Reading a minibinder's interface with a HicA family toxin

A phenylalanine lies on the face of a β-sheet in this target, with a methionine and another phenylalanine alongside it and several arginines around the edges of the site. The protein is a HicA family toxin from a type II toxin-antitoxin system in Limisphaerales, possibly one domain of it, and the binder is a 76-residue miniprotein. Nothing here comes from a binding experiment: the structures and the outcomes are all predictions.

Target sequence: MPRPHKADDVFRILREHDARFMIFTNRGKGSHRMVFHPDVQGQRRSFPLPYHRGREIQRGLLKALIRRFDLPANLFD

Starting binder: GKINKKDADELYKKAKKLPGVEFFEPLGIYIPPGVESKKTLNKIKKIIKKSKFRIALLSRQVEDGKESYFLPLKPK

Predicted starting complex, target first:
């Protein structure tokens, strides 16, 4: 079961797991970050993640990240 | 890094006219899921071709039959 994490902790955990993760910042007034990986089983993958400083990422979004990037099921435990 | 801000702003200004596209730093363009997303992609490719940038690594996802794309860009 994923434990609570703020978005910046999620990005840190992702990059510690795989240094090829890149985080892009929405230009202007957007509240999203784009999570990008160049090689998930031979395919490039991206995921727009809502970013609100001080708020934890919903567990459903953490599970969606695991699915999009084929990550270990326990990465955020 | 080596992204010229004036060149990025010029690209951004032209691409902003396309519905629904979102822009990311240092330089990336996102086309959200939609029935017209492939047509939007084709239009954005033409705009990028005339710019000082190239598509580095295009990603494509399909959710509920709708395509989305993220286009990280680099200088030519």
């Amino acid at each position: 079961m994923p434990r609570p994490h703020k978005a910046d902790d999620v990005f840190r955990i992702l990059r510690e797991h795989d240094a090829r993760f890149m985080i892009f910042t929405n230009r202007g007034k957007g509240s999203h970050r784009m999570v990008f990986h160049p090689d998930v089983q031979g395919q490039r993958r991206s995921f727009p993640l809502p970013y609100h400083r001080g708020r934890e990422i919903q567990r459903g979004l953490l599970k969606a990240l695991i699915r999009r990037f084929d990550l270990p099921a326990n990465l955020f435990d | 890094g080596k992204i010229n801000k004036k060149d990025a702003d010029e690209l951004y200004k032209k691409a902003k006219k396309l519905p629904g596209v979102e822009f990311f730093e240092p330089l990336g363009i996102y086309i959200p899921p939609g029935v017209e997303s492939k047509k939007t992609l084709n239009k954005i490719k033409k705009i990028i071709k005339k710019s000082k940038f190239r598509i580095a690594l295009l990603s494509r996802q399909v959710e509920d039959g709708k395509e989305s794309y993220f286009l990280p860009l680099k200088p030519k």

That phenylalanine is the target's F24, and its neighbours are M34 and F36. The binder's first strand runs along the target's T25 to R27, making backbone hydrogen bonds, while its third strand meets the target's R44 to S46 and reaches R68 on a helix. Its fourth strand faces the hydrophobic patch. Both chains start with an F24, so I'll say which I mean. Every substitution is in the binder, and each step is made on, and compared with, the best design so far.

Step 1 is F70->Y, which computes as strongly negative for binding against the starting design. The binder's F70, on the fourth strand, rests against the target's F24, M34, F36 and S46. With tyrosine the model cannot place the binder reliably, so there are no new contacts to read. My inference is that this mostly nonpolar spot has neither room nor a good partner for an added hydroxyl. F70 stays.

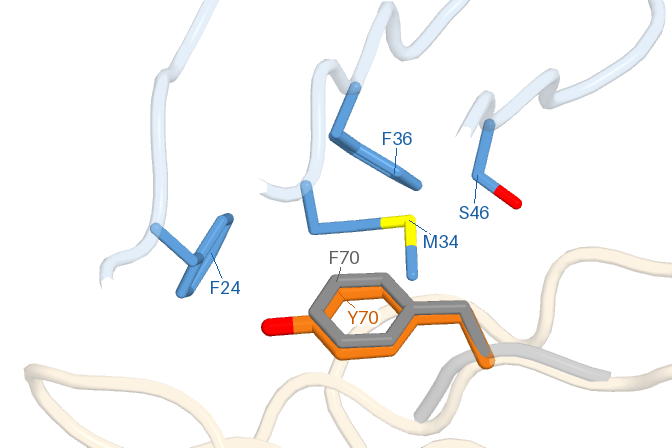
F70->Y, laid onto the earlier design's pose beside target F24, M34, F36 and S46, with the old side chain gray, the new one orange and target residues blue. Each close-up shows one of several predicted models, with close polar atoms joined by dashes; a bond that most other predictions lack is treated as absent in the text.

Step 2 is F70->L, and per the model it probably lowers affinity a great deal. Again no trustworthy complex emerges. Leucine is hydrophobic, but it is smaller and branched, and likely cannot cover the target's F24, M34 and F36 as a flat ring does. The substitution is dropped.

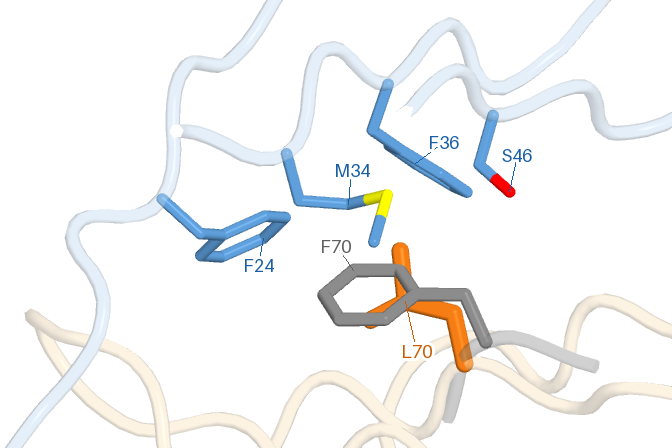
F70->L with target F24, M34, F36 and S46.

Step 3, Y30->D, gives predicted binding that is probably indistinguishable from the best design so far. The binder's Y30, on the second strand, touches the target's M34, and so does the aspartate. Trading a large ring for a small acid without a clear cost suggests that this contact is peripheral. With nothing gained, Y30 remains.

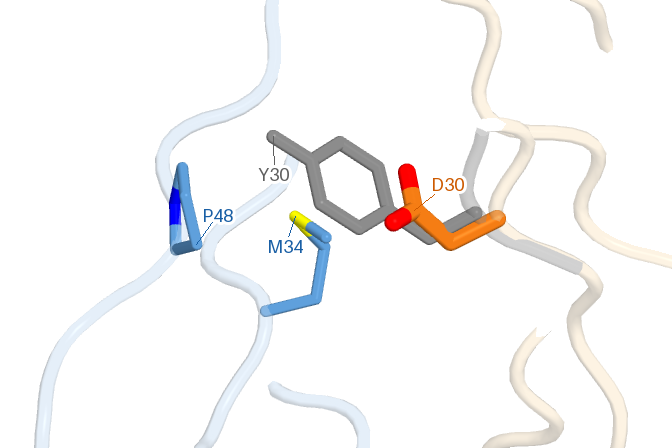
Y30->D near target M34 and P48.

Step 4 is the binder's F24->Y, which in this model appears to leave it better at binding the target. The original ring, on the first strand, lies across the target's F24, T25, N26, H32, R33 and M34. Tyrosine keeps nearly the same footprint, without H32 in this prediction. A hydroxyl may suit such partly polar surroundings, but no new hydrogen bond appears, so the contacts don't explain the gain. Y24 is carried forward.

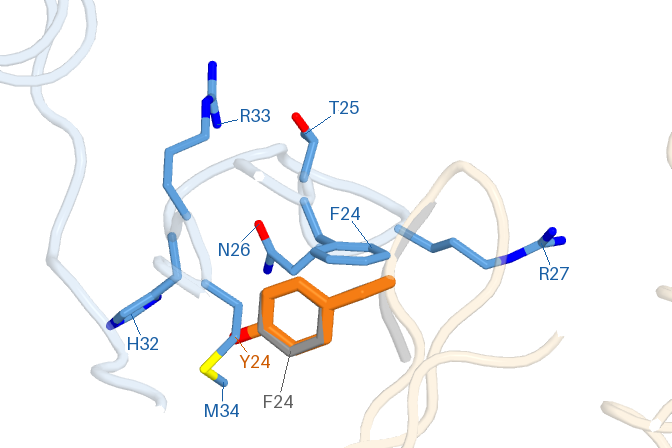
Binder F24->Y among target F24, T25, N26, R27, H32, R33 and M34.

Step 5 is E25->N, and the computed result is negative for binding. Either side chain lets this first-strand residue make a backbone hydrogen bond with the target's T25 and lean against R27. Elsewhere, the binder's Y24 gains a hydrogen bond to target N26, while its L57 and Q61 lose touch with target P38 and R45, respectively. The shorter asparagine may lie less well along the arginine, though the local contacts show no difference. E25 is kept.

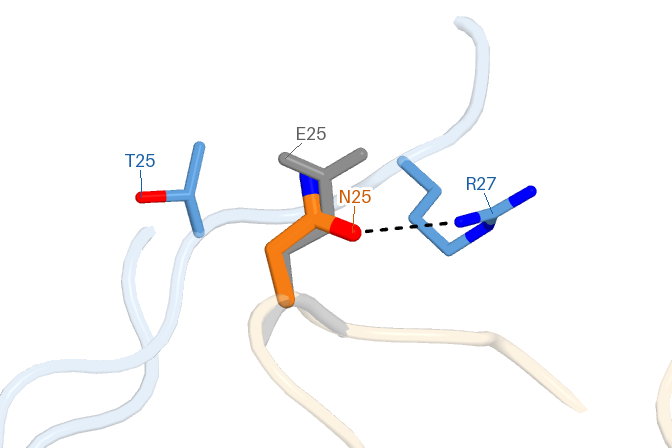
E25->N beside target T25 and R27.

Step 6 is P26->L, which the model says probably weakens binding sharply. The binder's P26 sits in the loop after the first strand, against the target's F24, and leucine only grazes that ring. Hydrogen bonds appear from the binder's E22 and Y24 to target N26, and from its Q61 to the backbone of target R44, while its L57 leaves target P38. Proline plausibly both shapes the loop and supplies a compact nonpolar contact, and the extra bonds don't appear to replace that. P26 stays.

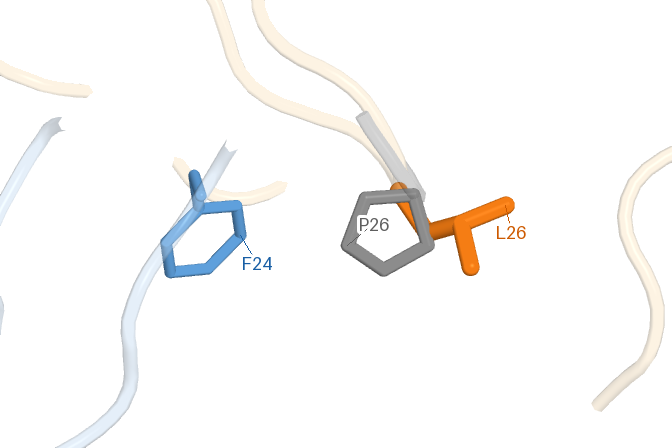
P26->L next to target F24.

Step 7, Y24->E, is predicted to be much looser than the best design so far. Glutamate hydrogen-bonds to the target's N26, including its backbone, and to H32, but it gives up the tyrosine's contacts with target F24, T25, R33 and M34. Among other shifts, the binder's P72 also comes away from target F24. I read this as a few polar bonds being a poor exchange for a broad ring surface, especially since a charged group is costly to take out of water. Y24 is retained.

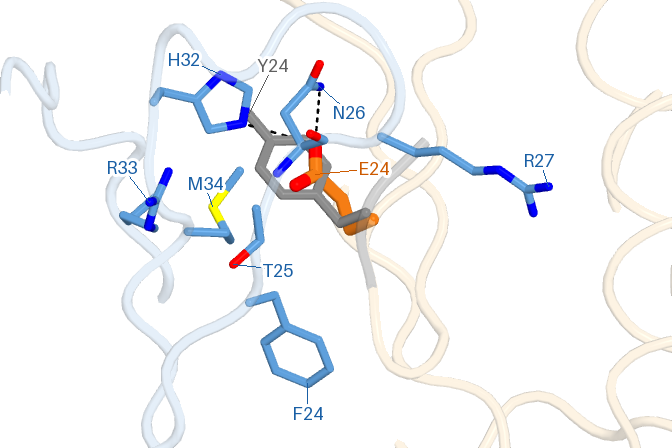
Y24->E among target F24, T25, N26, R27, H32, R33 and M34.

Step 8 is Y24->I, and in this model it appears to leave the binder far worse at binding. Where tyrosine spans the target from F24 across to M34, isoleucine yields no dependable binding geometry. It is hydrophobic and generally comfortable in strands, so those properties alone seem insufficient; the reach and flatness of a ring are the likelier requirement. It is discarded.

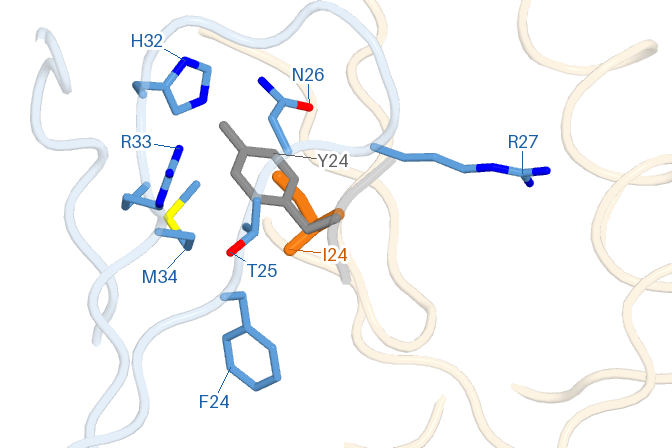
Y24->I with target F24, T25, N26, R27, H32, R33 and M34.

Step 9 is Q61->M, computed as negative for binding. In the best design so far, the binder's Q61 on the third strand lies against the target's R45 and R68. Methionine leaves both and touches S46 instead, and the binder's E22 picks up a hydrogen bond to target N26. A nonpolar side chain presumably has less to offer a pair of arginines than a polar amide does. Q61 stays in place.

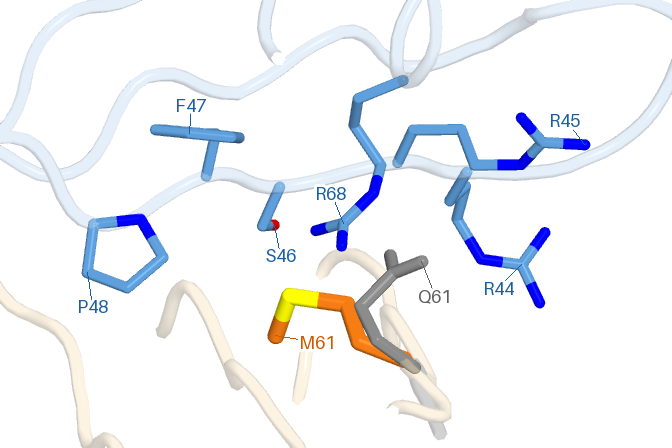
Q61->M near target R44, R45, S46, F47, P48 and R68.

Step 10 is Y30->S, which per the model probably does not alter affinity. Tyrosine here contacts the target's M34 and P48, whereas serine just brushes M34, and the binder's L57 also loses target P38. Together with the aspartate result, this suggests that the ring at position 30 contributes little. Y30 is left as it is.

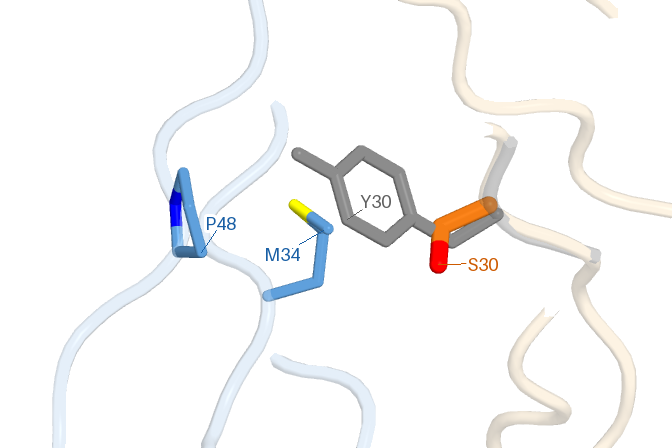
Y30->S near target M34 and P48.

Step 11, P72->V, is probably tighter than the best design so far, going by the prediction. Both residues sit on the fourth strand against the target's F24 and F36. No contact is added, and the binder's L57 and F70 actually lose target P38 and S46, respectively, so the contacts alone don't account for the result. Valine may fit the two rings more snugly, or it may steady the strand, since it has the backbone NH that proline lacks. V72 joins Y24 in the design.

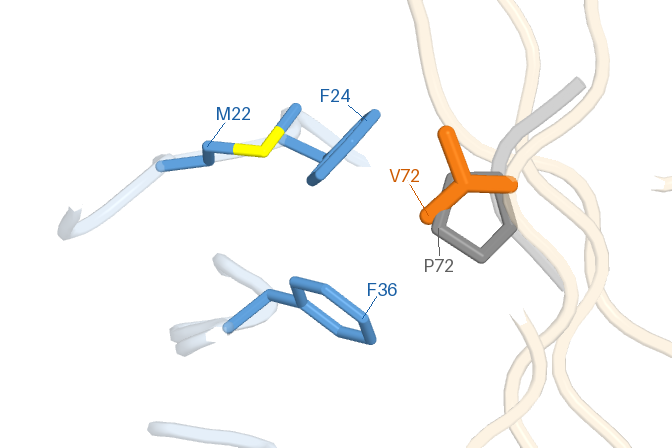
P72->V facing target M22, F24 and F36.

Step 12 is F70->K, which in this model appears to leave the binder much poorer at binding. The phenylalanine's contacts with target F24, M34 and F36 give way to a complex the model cannot settle on. Lysine would bring a positive charge into a hydrophobic patch ringed by arginines, as well as removing the ring, and either could be responsible. F70 is kept.

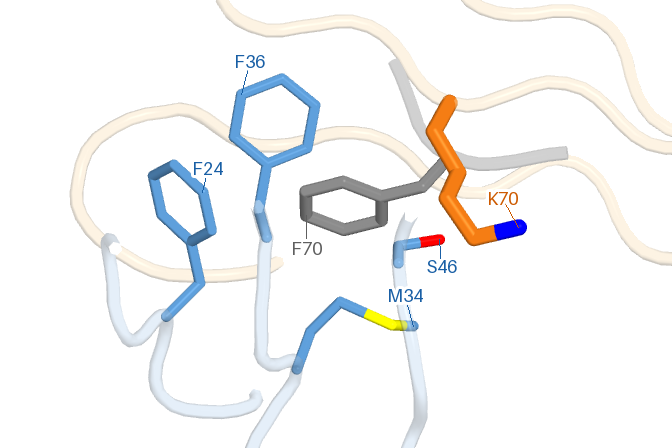
F70->K with target F24, M34, F36 and S46.

Step 13 is Y24->Q, and it computes as heavily negative for binding. Glutamine still reaches the target's F24, T25, N26 and M34, but misses H32 and R33, both of which tyrosine touches in the best design so far. The binder's F70 regains target S46. Since this side chain is neutral, charge is unlikely to be the whole story behind the glutamate result. The missing aromatic ring is what glutamate, isoleucine and glutamine have in common. Y24 stays.

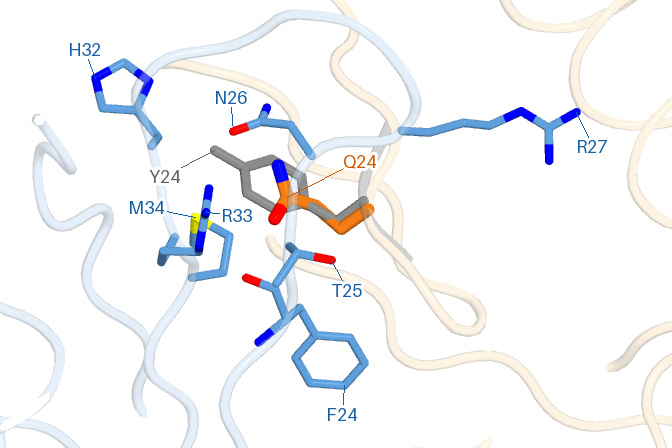
Y24->Q among target F24, T25, N26, R27, H32, R33 and M34.

Step 14 is E25->P, which according to the model probably cuts affinity severely. Proline still touches the target's R27, but loses the backbone hydrogen bond with T25 and the salt bridge that E25 makes with R27 in this design. The binder's P26 also lifts off target F24, although its Q61 and F70 gain contacts with target R44 and S46, respectively. With no backbone NH to donate, proline likely disrupts the pairing of the two strands. It is not taken forward.

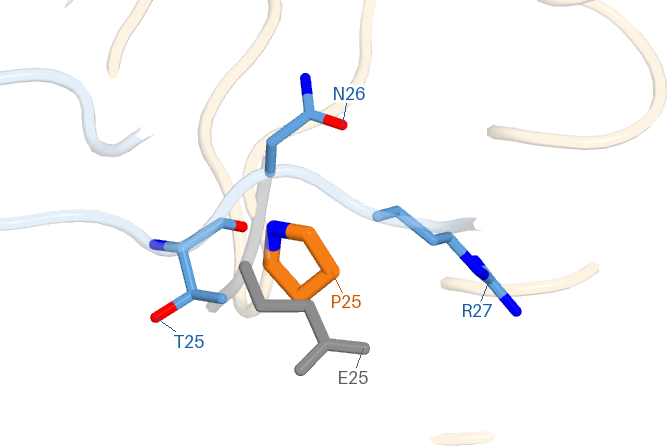
E25->P beside target T25, N26 and R27.

Step 15, Q61->E, is predicted to be tighter than the best design so far. Glutamine here hydrogen-bonds to the target's S46 and lies against R68. Glutamate, nearly the same shape, forms salt bridges with both R45 and R68 and hydrogen-bonds to the S46 backbone, while the binder's E25 loses its salt bridge to target R27. A negative charge between two arginines is a natural explanation, and it fits the order of glutamate, then glutamine, then methionine. E61 is carried forward with Y24 and V72.

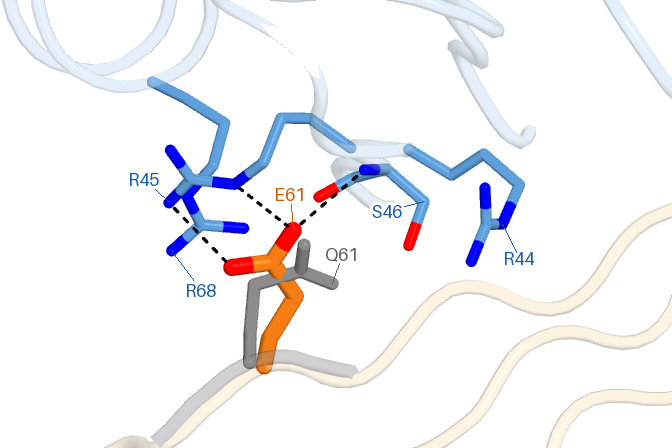
Q61->E near target R44, R45, S46 and R68.

Step 16 is F70->H, and in this model it appears to leave the binder far worse at binding the target. No credible docked arrangement comes out. Histidine is flat and aromatic, but smaller and more polar than phenylalanine, so it probably makes a poor partner for the target's F24, M34 and F36. F70 remains.

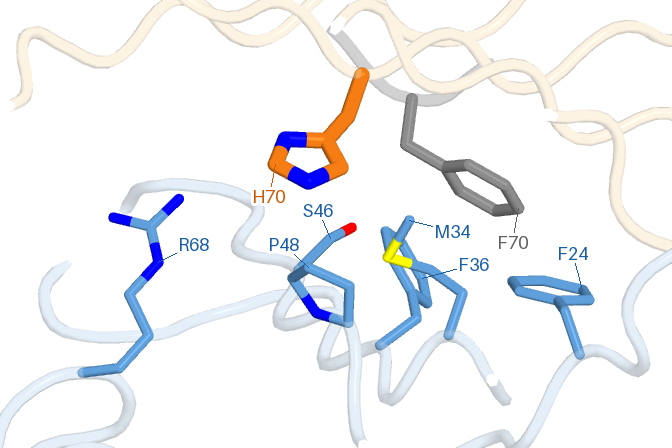
F70->H with target F24, M34, F36, S46, P48 and R68.

Step 17 is S59->L, with a computed effect that is strongly negative for binding. The binder's S59, on the third strand, nestles against the target's F36, R44 and R45 and hydrogen-bonds to S46. With leucine, the binder's placement becomes uncertain. It removes the hydroxyl and adds bulk where the chains come close, and this one variant can't tell us which matters more. S59 is kept.

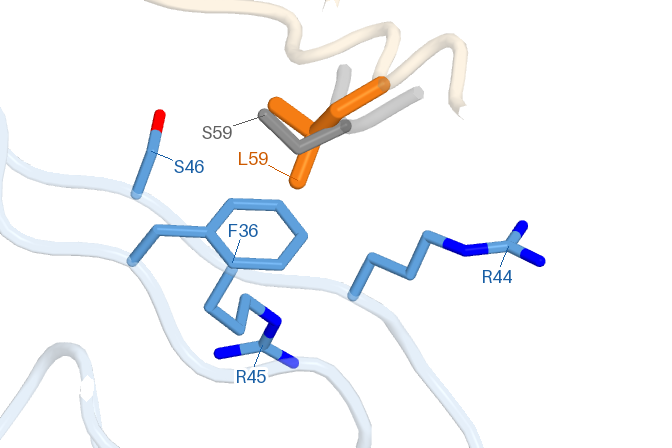
S59->L beside target F36, R44, R45 and S46.

Step 18 is E25->Q, which per the model probably leaves affinity unchanged. Glutamine preserves the backbone hydrogen bond with the target's T25 and the contact with R27, and E25 has no salt bridge to lose in this design. Set beside asparagine and proline, that suggests side-chain length and an intact backbone bond matter more here than charge. E25 stays.

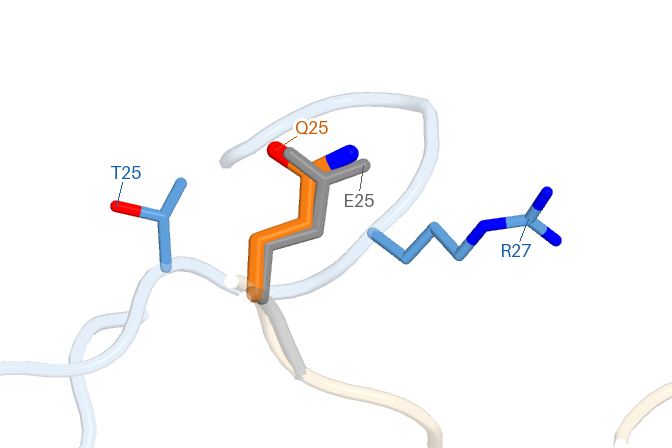
E25->Q beside target T25 and R27.

Step 19 revisits F70->L, now alongside Y24, V72 and E61, and it is predicted to be far looser than the best design so far. As before, the model finds no reliable complex once the ring facing target F24, M34 and F36 is gone. The gains elsewhere apparently cannot cover for it, and F70 is retained.

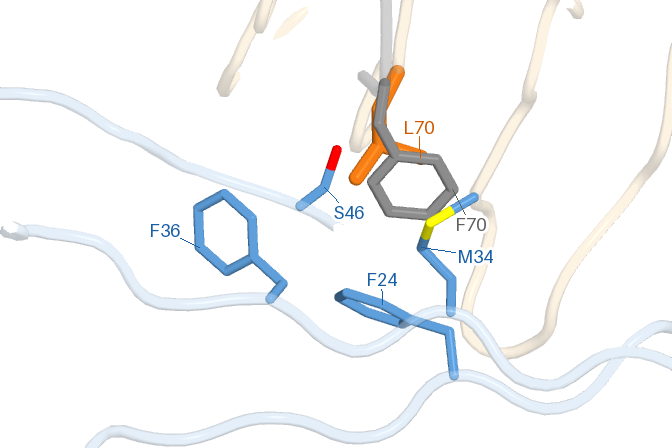
F70->L in the updated design, with target F24, M34, F36 and S46.

The best design overall is the one from step 15, carrying F24->Y, P72->V and Q61->E. It is predicted to bind far better than the starting design, and the model is confident about its interface.

Final binder: GKINKKDADELYKKAKKLPGVEFYEPLGIYIPPGVESKKTLNKIKKIIKKSKFRIALLSREVEDGKESYFLVLKPK

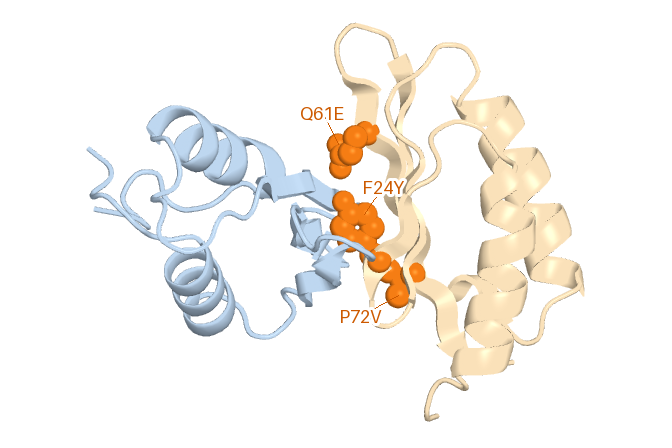
The whole final complex, with the target pale blue, the binder pale orange and the side chains changed by F24->Y, Q61->E and P72->V as orange spheres.

So what does this target want? Above all, the predictions favor well-fitted cover for its F24, M34 and F36. That means phenylalanine at binder position 70, where tyrosine, leucine, lysine and histidine all fare badly, and an aromatic ring at 24, with tyrosine ahead of phenylalanine. Valine is preferred to proline at 72, while proline is preferred to leucine at 26. Position 30 looks permissive, accepting aspartate or serine with no clear change.

Around that core, the predictions favor an acid at binder position 61, between the target's R45 and R68, and a small hydrogen-bonding serine at 59. Position 25 needs a backbone free to pair with target T25, and suits a long side chain such as glutamate or glutamine. The binder's D9 and E63 also form modelled salt bridges with target R27 and R68, respectively, though neither is tested here. The things to avoid are replacing either core ring with a nonaromatic side chain, adding polarity at 70, putting proline or asparagine at 25, and placing bulky nonpolar groups at 59 or 61.